# Tuning an antibody against a chondroitinase-B domain-containing protein

The surface this antibody covers is made mostly of loops, with a few strand residues among them. One long loop runs from a cluster of aspartates through a tyrosine and on into serines, a threonine and glycines. Elsewhere in the site are further acidic residues, more tyrosines and a pair of arginines. The target is a chondroitinase-B domain-containing protein from Methanococcoides sp. NM1.

Target sequence: MLFTAGIGLASATDYYVSPNGNNANNGLSVSNSWATPSYAAKQVLPGDTIYLMDGTWYNEHIVPARSGTVASPITIKAYNGMPKLDGDDYSSTGGIAINLRGYDHWNVDGLSFEDYATGVYMRNTNGCNV

Starting antibody Fv: VH: EVQLVESGGGLVQPGGSLRLSCAASGFTDSSKSVHWVRQAPGKGLEWVASINTKRDKTYYADSVKGRFTISADTSKNTAYLQMNSLRAEDTAVYYCARFDFQGGELTIYWGQGTLVTVSS VL: DIQMTQSPSSLSASVGDRVTITCRASQSVLEYLAWYQQKPGKAPKLLIYSADTRSSGVPSRFSGSRSGTDFTLTISSLQPEDFATYYCQQDYRGPKTFGQGTKVEIK

Here is the predicted structure of the unmutated complex.
Amino acid sequence: MLFTAGIGLASATDYYVSPNGNNANNGLSVSNSWATPSYAAKQVLPGDTIYLMDGTWYNEHIVPARSGTVASPITIKAYNGMPKLDGDDYSSTGGIAINLRGYDHWNVDGLSFEDYATGVYMRNTNGCNV
Amino acid sequence: EVQLVESGGGLVQPGGSLRLSCAASGFTDSSKSVHWVRQAPGKGLEWVASINTKRDKTYYADSVKGRFTISADTSKNTAYLQMNSLRAEDTAVYYCARFDFQGGELTIYWGQGTLVTVSS
Amino acid sequence: DIQMTQSPSSLSASVGDRVTITCRASQSVLEYLAWYQQKPGKAPKLLIYSADTRSSGVPSRFSGSRSGTDFTLTISSLQPEDFATYYCQQDYRGPKTFGQGTKVEIK
């Protein structure tokens, strides 16, 4: 099992996600990017940043595993361009792209949403910014 | 004014064919998905087929696969449901629906429905 | 396919009553659950999407909730215009399956 250097201490890690990536990669560089934002959202620790490369993901339903903190928020943001989450209309409402219900201190920045009923869902959250 | 109008319903014998149309007007983005939902007399709602014209993807309920074909002409802002090998259990009012996600809110627009009756 | 089981199939209620309709999914659909209202001879109308989000223009007496695979539509104080049939629909995976409907009738 591979843990990041940031476990339990103040080391913030940047992760990279591309539609052409692979979730078996380590996510630590553009060339070794993960494939999906949903996978990345399950991996990150307080203070980490998820960079989405330009491109489009279809049918992503992103659910965190952990909250950030006041001092060390978790961020998901564009690396370049305007990354898009597209809710593929096989699901009639598209559902929720980023579901922050019950998770605190997440920042969402520079992403676009298409064909989701709800781009970012914030119920029972504190300190989340979009 | 946003409007969906279904047409093409009618009486047809088992084994026959019909083509339904769903013409849309007043939408600011004409390229998105269209859905067909049917309702047999006195029964509940059943999803039938969907098309995403941007991605050129189609989806079908198992009950209609191989018999129905959904398509669209984006230049006419119209979707079609070609229904072949019709059976008595296909008798229903057929609704088309389109989703509008403008302003971060979901609105569903429905047509008024067109009746298909499959009977000897 | 994901089965959606609604209960009850019908109910009788009076104006002012609190009405609860339940929909159970045969497997997890997360929050991908919508509620529709349909009056005779009319197309369905979206009430709730994403399990608990009211569609624009829907009165606040309508609310939705999720507990695991169980979903609830609540009408806190039934009004005359609320006598209708209500359907849930999952839209998470595969065929977009509806529940069989719940008819709410005047007592």

Every structure and every change in binding described here is computed, with none measured. Antibody residues carry H: for the heavy chain or L: for the light, and target residues have no prefix. Numbering runs sequentially along each chain. Each step makes substitutions in the template, meaning the best design so far.

## Step 1: H:F99→V/L:K96→P

The pair H:F99→V/L:K96→P underperforms the starting design in silico. In the template, H:F99 of CDR-H3 rests against S92 and T93, while L:K96 of CDR-L3 lies along Y90 and S91 and hydrogen-bonds to the Y90 backbone.

Valine has less reach than phenylalanine, and proline cannot donate a hydrogen bond, so either could loosen the hold on the long loop. The variant cannot be placed reliably on the target, which leaves this an inference.

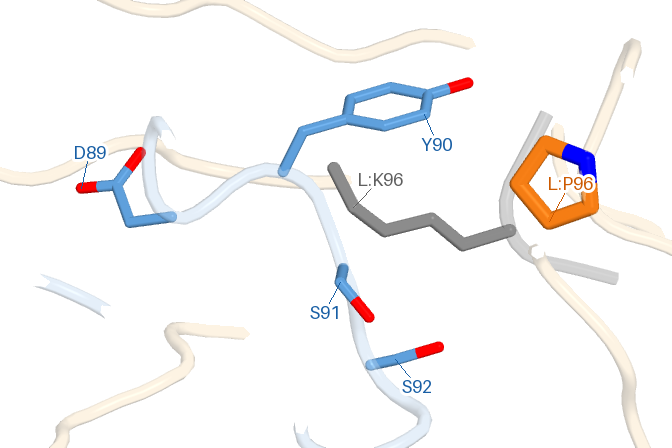
L:K96→P beside D89, Y90, S91 and S92, with the old side chain in gray, the new one in orange and target residues in blue. These views use one predicted model apiece and draw its polar contacts as dashes; the text counts only contacts that most of the models share.

## Step 2: H:F101→I/L:D52→E

With H:F101→I/L:D52→E, the modelled interface improves. The ring of H:F101 in CDR-H3 touches T93, D115, Y116 and A117, whereas isoleucine keeps only Y116. In CDR-L2, glutamate preserves the aspartate's hydrogen bond to Y121 and salt bridge with R123, and also pairs with R101, plausibly thanks to its extra methylene.

Elsewhere, H:K54 gains salt bridges with D86 and D115. The credit cannot be divided between the substitutions, and both enter the template.

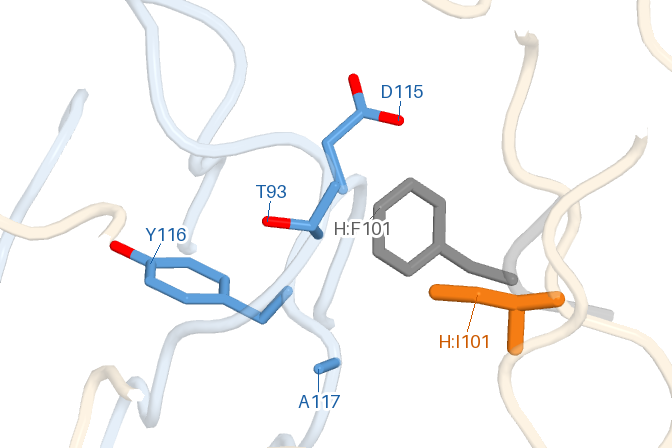
H:F101→I with target residues T93, D115, Y116 and A117.

## Step 3: H:N52→S/H:G103→D

H:N52→S/H:G103→D brings a predicted loss. H:N52 in CDR-H2 sits against D88 and hydrogen-bonds to its backbone, while H:G103 in CDR-H3 has no lasting contact with the target.

No trustworthy pose emerges. Serine may be too short to keep the bond, or the aspartate may restrict CDR-H3 and add unwelcome charge near an acidic surface.

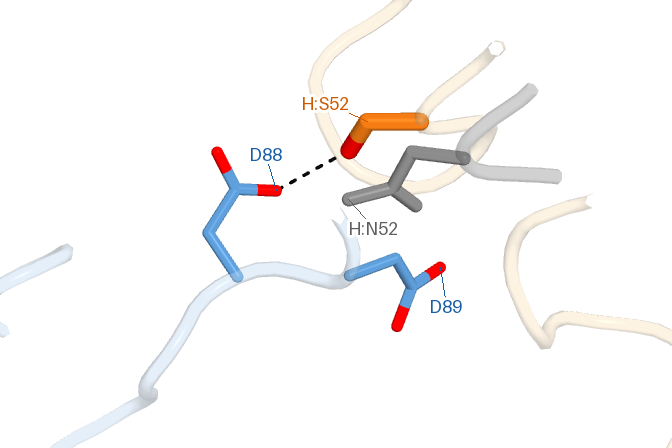
H:N52→S next to D88 and D89.

## Step 4: H:K54→N

On its own, H:K54→N causes a large predicted loss. This CDR-H2 lysine forms salt bridges with D86, E114 and D115. Asparagine is shorter and neutral, and the variant has no dependable placement. The likely lesson is that this acidic patch favors a positive charge on a long side chain, and the lysine stays.

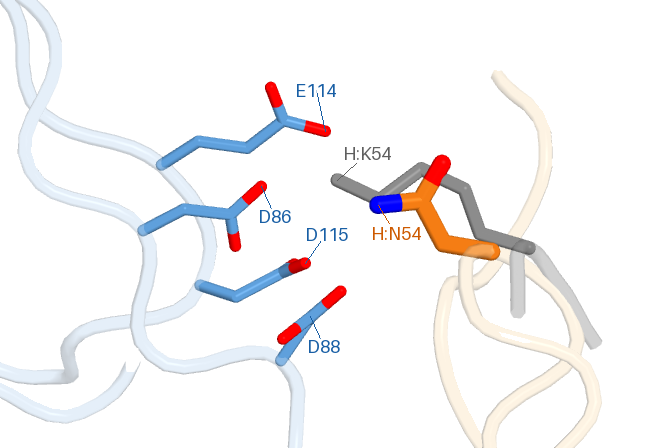
H:K54→N laid onto the earlier design's pose, with D86, D88, E114 and D115.

## Step 5: H:S31→I/L:E52→R

The modelled interface deteriorates sharply with H:S31→I/L:E52→R. H:S31 in CDR-H1 makes no consistent contact, but L:E52 pairs with R101 and R123 and hydrogen-bonds to Y121.

An arginine facing those arginines would turn attraction into repulsion. That is the natural suspect, although the new pose is uncertain and the isoleucine may contribute.

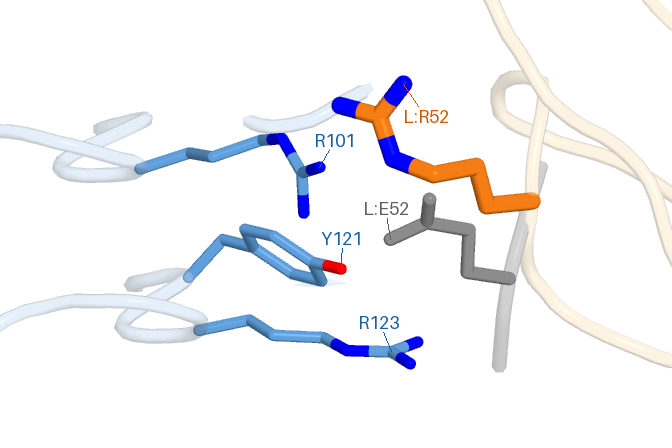
L:E52→R with R101, Y121 and R123.

## Step 6: L:L30→D/L:Y32→N

The CDR-L1 pair L:L30→D/L:Y32→N outperforms the template in silico. L:Y32 lies against H61, G95 and I96, with hydrogen bonds to H61 and the I96 backbone. The smaller asparagine keeps just the backbone bond. L:D30 grazes V63 and N99, where leucine has no stable contact.

Nearby, H:H35 gains a bond to the S91 backbone, H:W47 meets S91, and L:S50 meets Y121. In exchange, H:L106 leaves T93, and L:D91 loses bonds to S91 and T93. The local contacts do not readily explain the gain, which may reflect a different seating of the antibody. Both substitutions are carried forward.

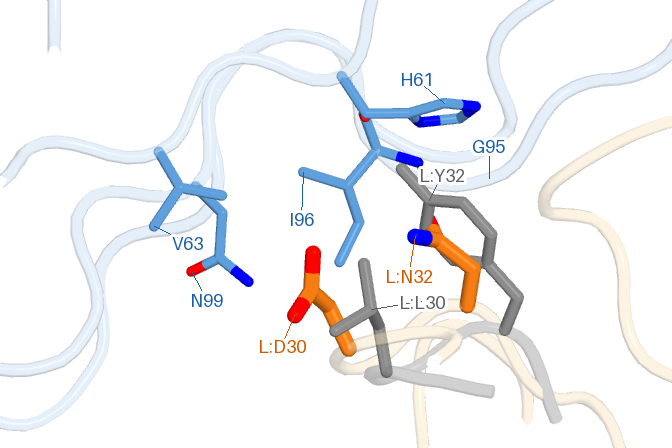
L:Y32→N and L:L30→D among H61, V63, G95, I96 and N99.

## Step 7: L:D30→N/L:E52→G

A large predicted loss follows L:D30→N/L:E52→G. Each substitution removes a negative charge. L:D30 only brushes the target, whereas glycine at L:52 deletes the side chain that engages R101, R123 and Y121. That deletion probably matters more, but the substitutions come together and yield no reliable structure.

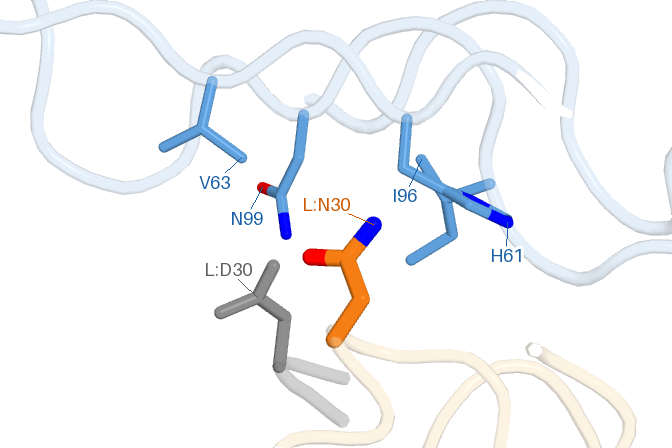
L:D30→N laid onto the earlier design's pose, near H61, V63, I96 and N99.

## Step 8: H:F99→V/H:L106→K

In CDR-H3, H:F99→V/H:L106→K underperforms in silico. Phenylalanine rests on T93, which valine scarcely reaches. Lysine takes over the leucine's contact with A117, bringing a charge to a residue that cannot neutralize it.

The light chain adds contacts, from L:D30 to N99, L:E31 to R101 and L:K96 to Y90. These apparently fail to offset thinner packing, an awkward charge, or both.

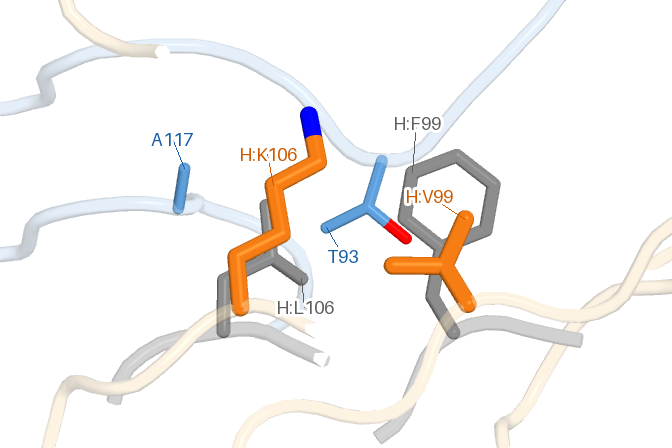
H:L106→K and H:F99→V with T93 and A117.

## Step 9: H:S33→A/H:L106→K

H:S33→A/H:L106→K also gives a predicted loss. At H:33 in CDR-H1, neither serine nor alanine holds a steady contact. H:K106 stays against A117 and this time hydrogen-bonds to its backbone.

H:K32 gains a salt bridge with D115, H:F99 meets A117, and H:I108 meets S92. However, H:W47 leaves S91, and the backbone bond between L:D91 and G95 disappears. Those contacts with the long loop may be worth more than their replacements.

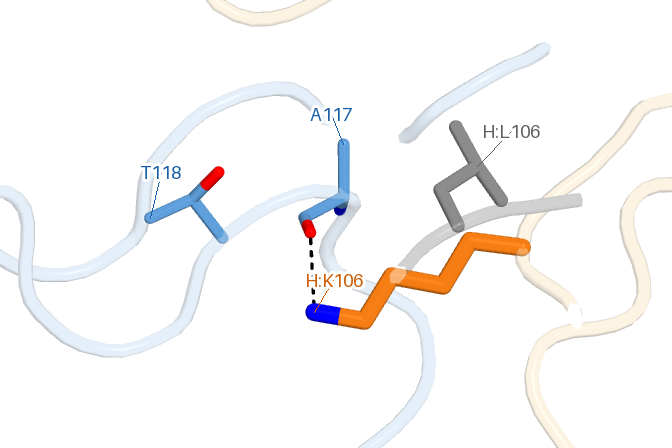
H:L106→K beside A117 and T118.

## Step 10: H:S33→A/H:F99→V

Combining H:S33→A/H:F99→V makes the modelled interface deteriorate greatly. H:A33 now touches D89 and bonds to it through its own backbone, while valine at H:99 contacts S92 in place of T93. H:L106 and L:D91 regain T93, and L:K96 meets Y90. Lost are H:W47 on S91, L:S50 on Y121, and the backbone bond from L:D91 to G95.

This exchange does not explain the size of the loss. Every variant carrying H:V99 underperforms, which hints that the ring is useful, though none isolates it.

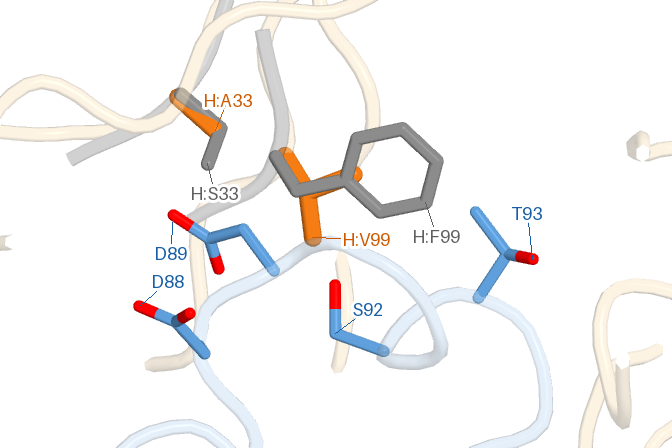
H:F99→V and H:S33→A with D88, D89, S92 and T93, the old binder laid onto the new pose.

## Step 11: H:K32→I/L:G94→K

H:K32→I/L:G94→K underperforms by a wide margin in silico. H:K32 in CDR-H1 only skims D115, and L:G94 in CDR-L3 makes a backbone hydrogen bond to D89.

Lysine near an aspartate sounds attractive, but glycine permits tight fits and backbone shapes that other residues resist. Removing the positive charge near D115 could also hurt. Without a credible pose, both explanations remain open.

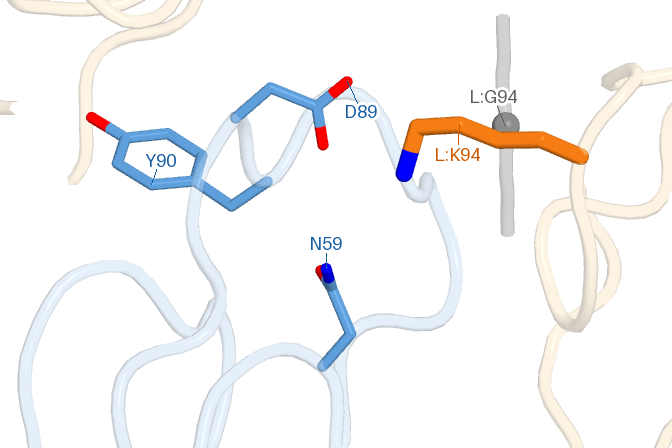
L:G94→K with N59, D89 and Y90.

## Step 12: H:R55→H

The single substitution H:R55→H produces a predicted loss. This CDR-H2 arginine lies against Y58 and D88, hydrogen-bonding to the former and forming a salt bridge with the latter. Histidine, shorter and mostly neutral, bonds to D86 instead.

L:E31 picks up R101, and H:W47 loses S91. Arginine's reach and charge seem the better match for a tyrosine beside a carboxylate.

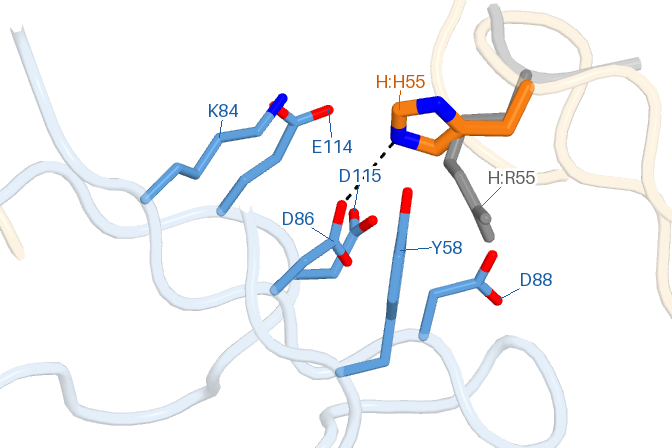
H:R55→H among Y58, K84, D86, D88, E114 and D115.

## Step 13: H:R55→V/L:E52→Q

With H:R55→V/L:E52→Q, the predicted loss is large. Valine cannot reproduce the arginine's polar bonds to Y58 and D88. Glutamine is about the size of glutamate but lacks the charge that pairs with R101 and R123.

The complex is not modelled with confidence, plausibly because both chains give up salt bridges at once. The template remains the design from step 6.

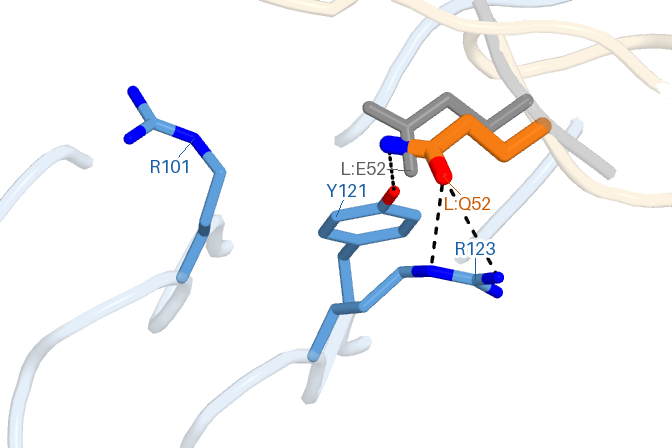
L:E52→Q beside R101, Y121 and R123.

## Step 14: L:K96→R

L:K96→R delivers a large predicted gain and joins the template. The CDR-L3 lysine touches S91 and engages D89 through a salt bridge and a bond to its backbone. Arginine instead hydrogen-bonds to the backbones of G87, D88, Y90 and T93, lies against Y90 and S92, and bonds to S91 through its own backbone.

Both residues are positive, so the advantage probably lies in geometry: arginine's flat guanidinium group can donate hydrogen bonds in several directions. D89 finds new partners in H:S33, H:H35 and H:N52. The gain comes despite losing the H:H35 bond to S91 and the L:E52 salt bridge with R101.

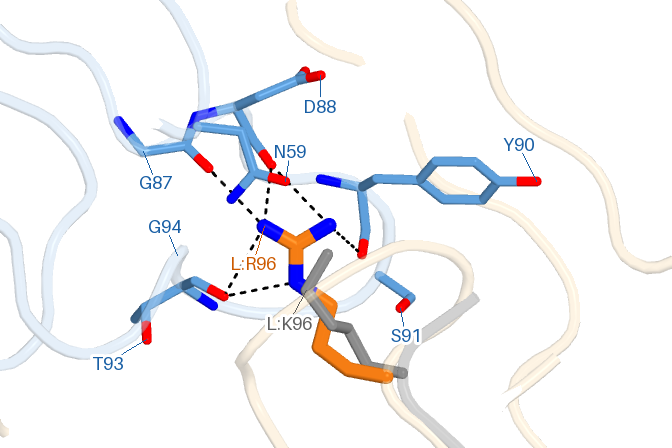
L:K96→R with N59, G87, D88, Y90, S91, T93 and G94.

## The resulting design

The best design overall carries H:F101→I/L:L30→D/L:Y32→N/L:D52→E/L:K96→R. It far outperforms the start in silico, and its interface is predicted with confidence.

Final sequence: VH: EVQLVESGGGLVQPGGSLRLSCAASGFTDSSKSVHWVRQAPGKGLEWVASINTKRDKTYYADSVKGRFTISADTSKNTAYLQMNSLRAEDTAVYYCARFDIQGGELTIYWGQGTLVTVSS VL: DIQMTQSPSSLSASVGDRVTITCRASQSVDENLAWYQQKPGKAPKLLIYSAETRSSGVPSRFSGSRSGTDFTLTISSLQPEDFATYYCQQDYRGPRTFGQGTKVEIK

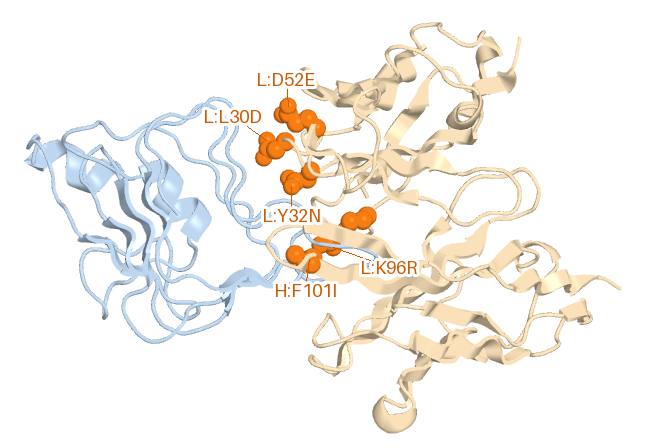
The whole final complex, with the target in pale blue, the binder in pale orange and side chains that differ from the start as orange spheres.

## What this target wants from a binder

The predictions favor a close hold on the loop from G87 to I96. Arginine at L:96, bonding to the loop's backbone, is the clearest single improvement. Around it, aromatic H:W47 and H:Y59 meet Y90, H:F99 covers S92 and T93, and L:D91 bonds to T93 and G95. Smaller residues can replace the rings at H:101 and L:32, at least alongside their partner substitutions.

They also favor long, charged side chains matched to each patch. Lysine at H:54 and arginine at H:55 suit the acidic area around E114 and D88. Glutamate at L:52 suits Y121 and R123, although it is never varied alone, and L:E31 supplies the final salt bridge to R101.

The models argue against short, neutral replacements at H:54 and H:55. More tentatively, since the evidence comes from paired substitutions, they disfavor removing or reversing the charge at L:52, shrinking H:F99 to valine, placing lysine at H:106 or L:94, and putting proline at L:96.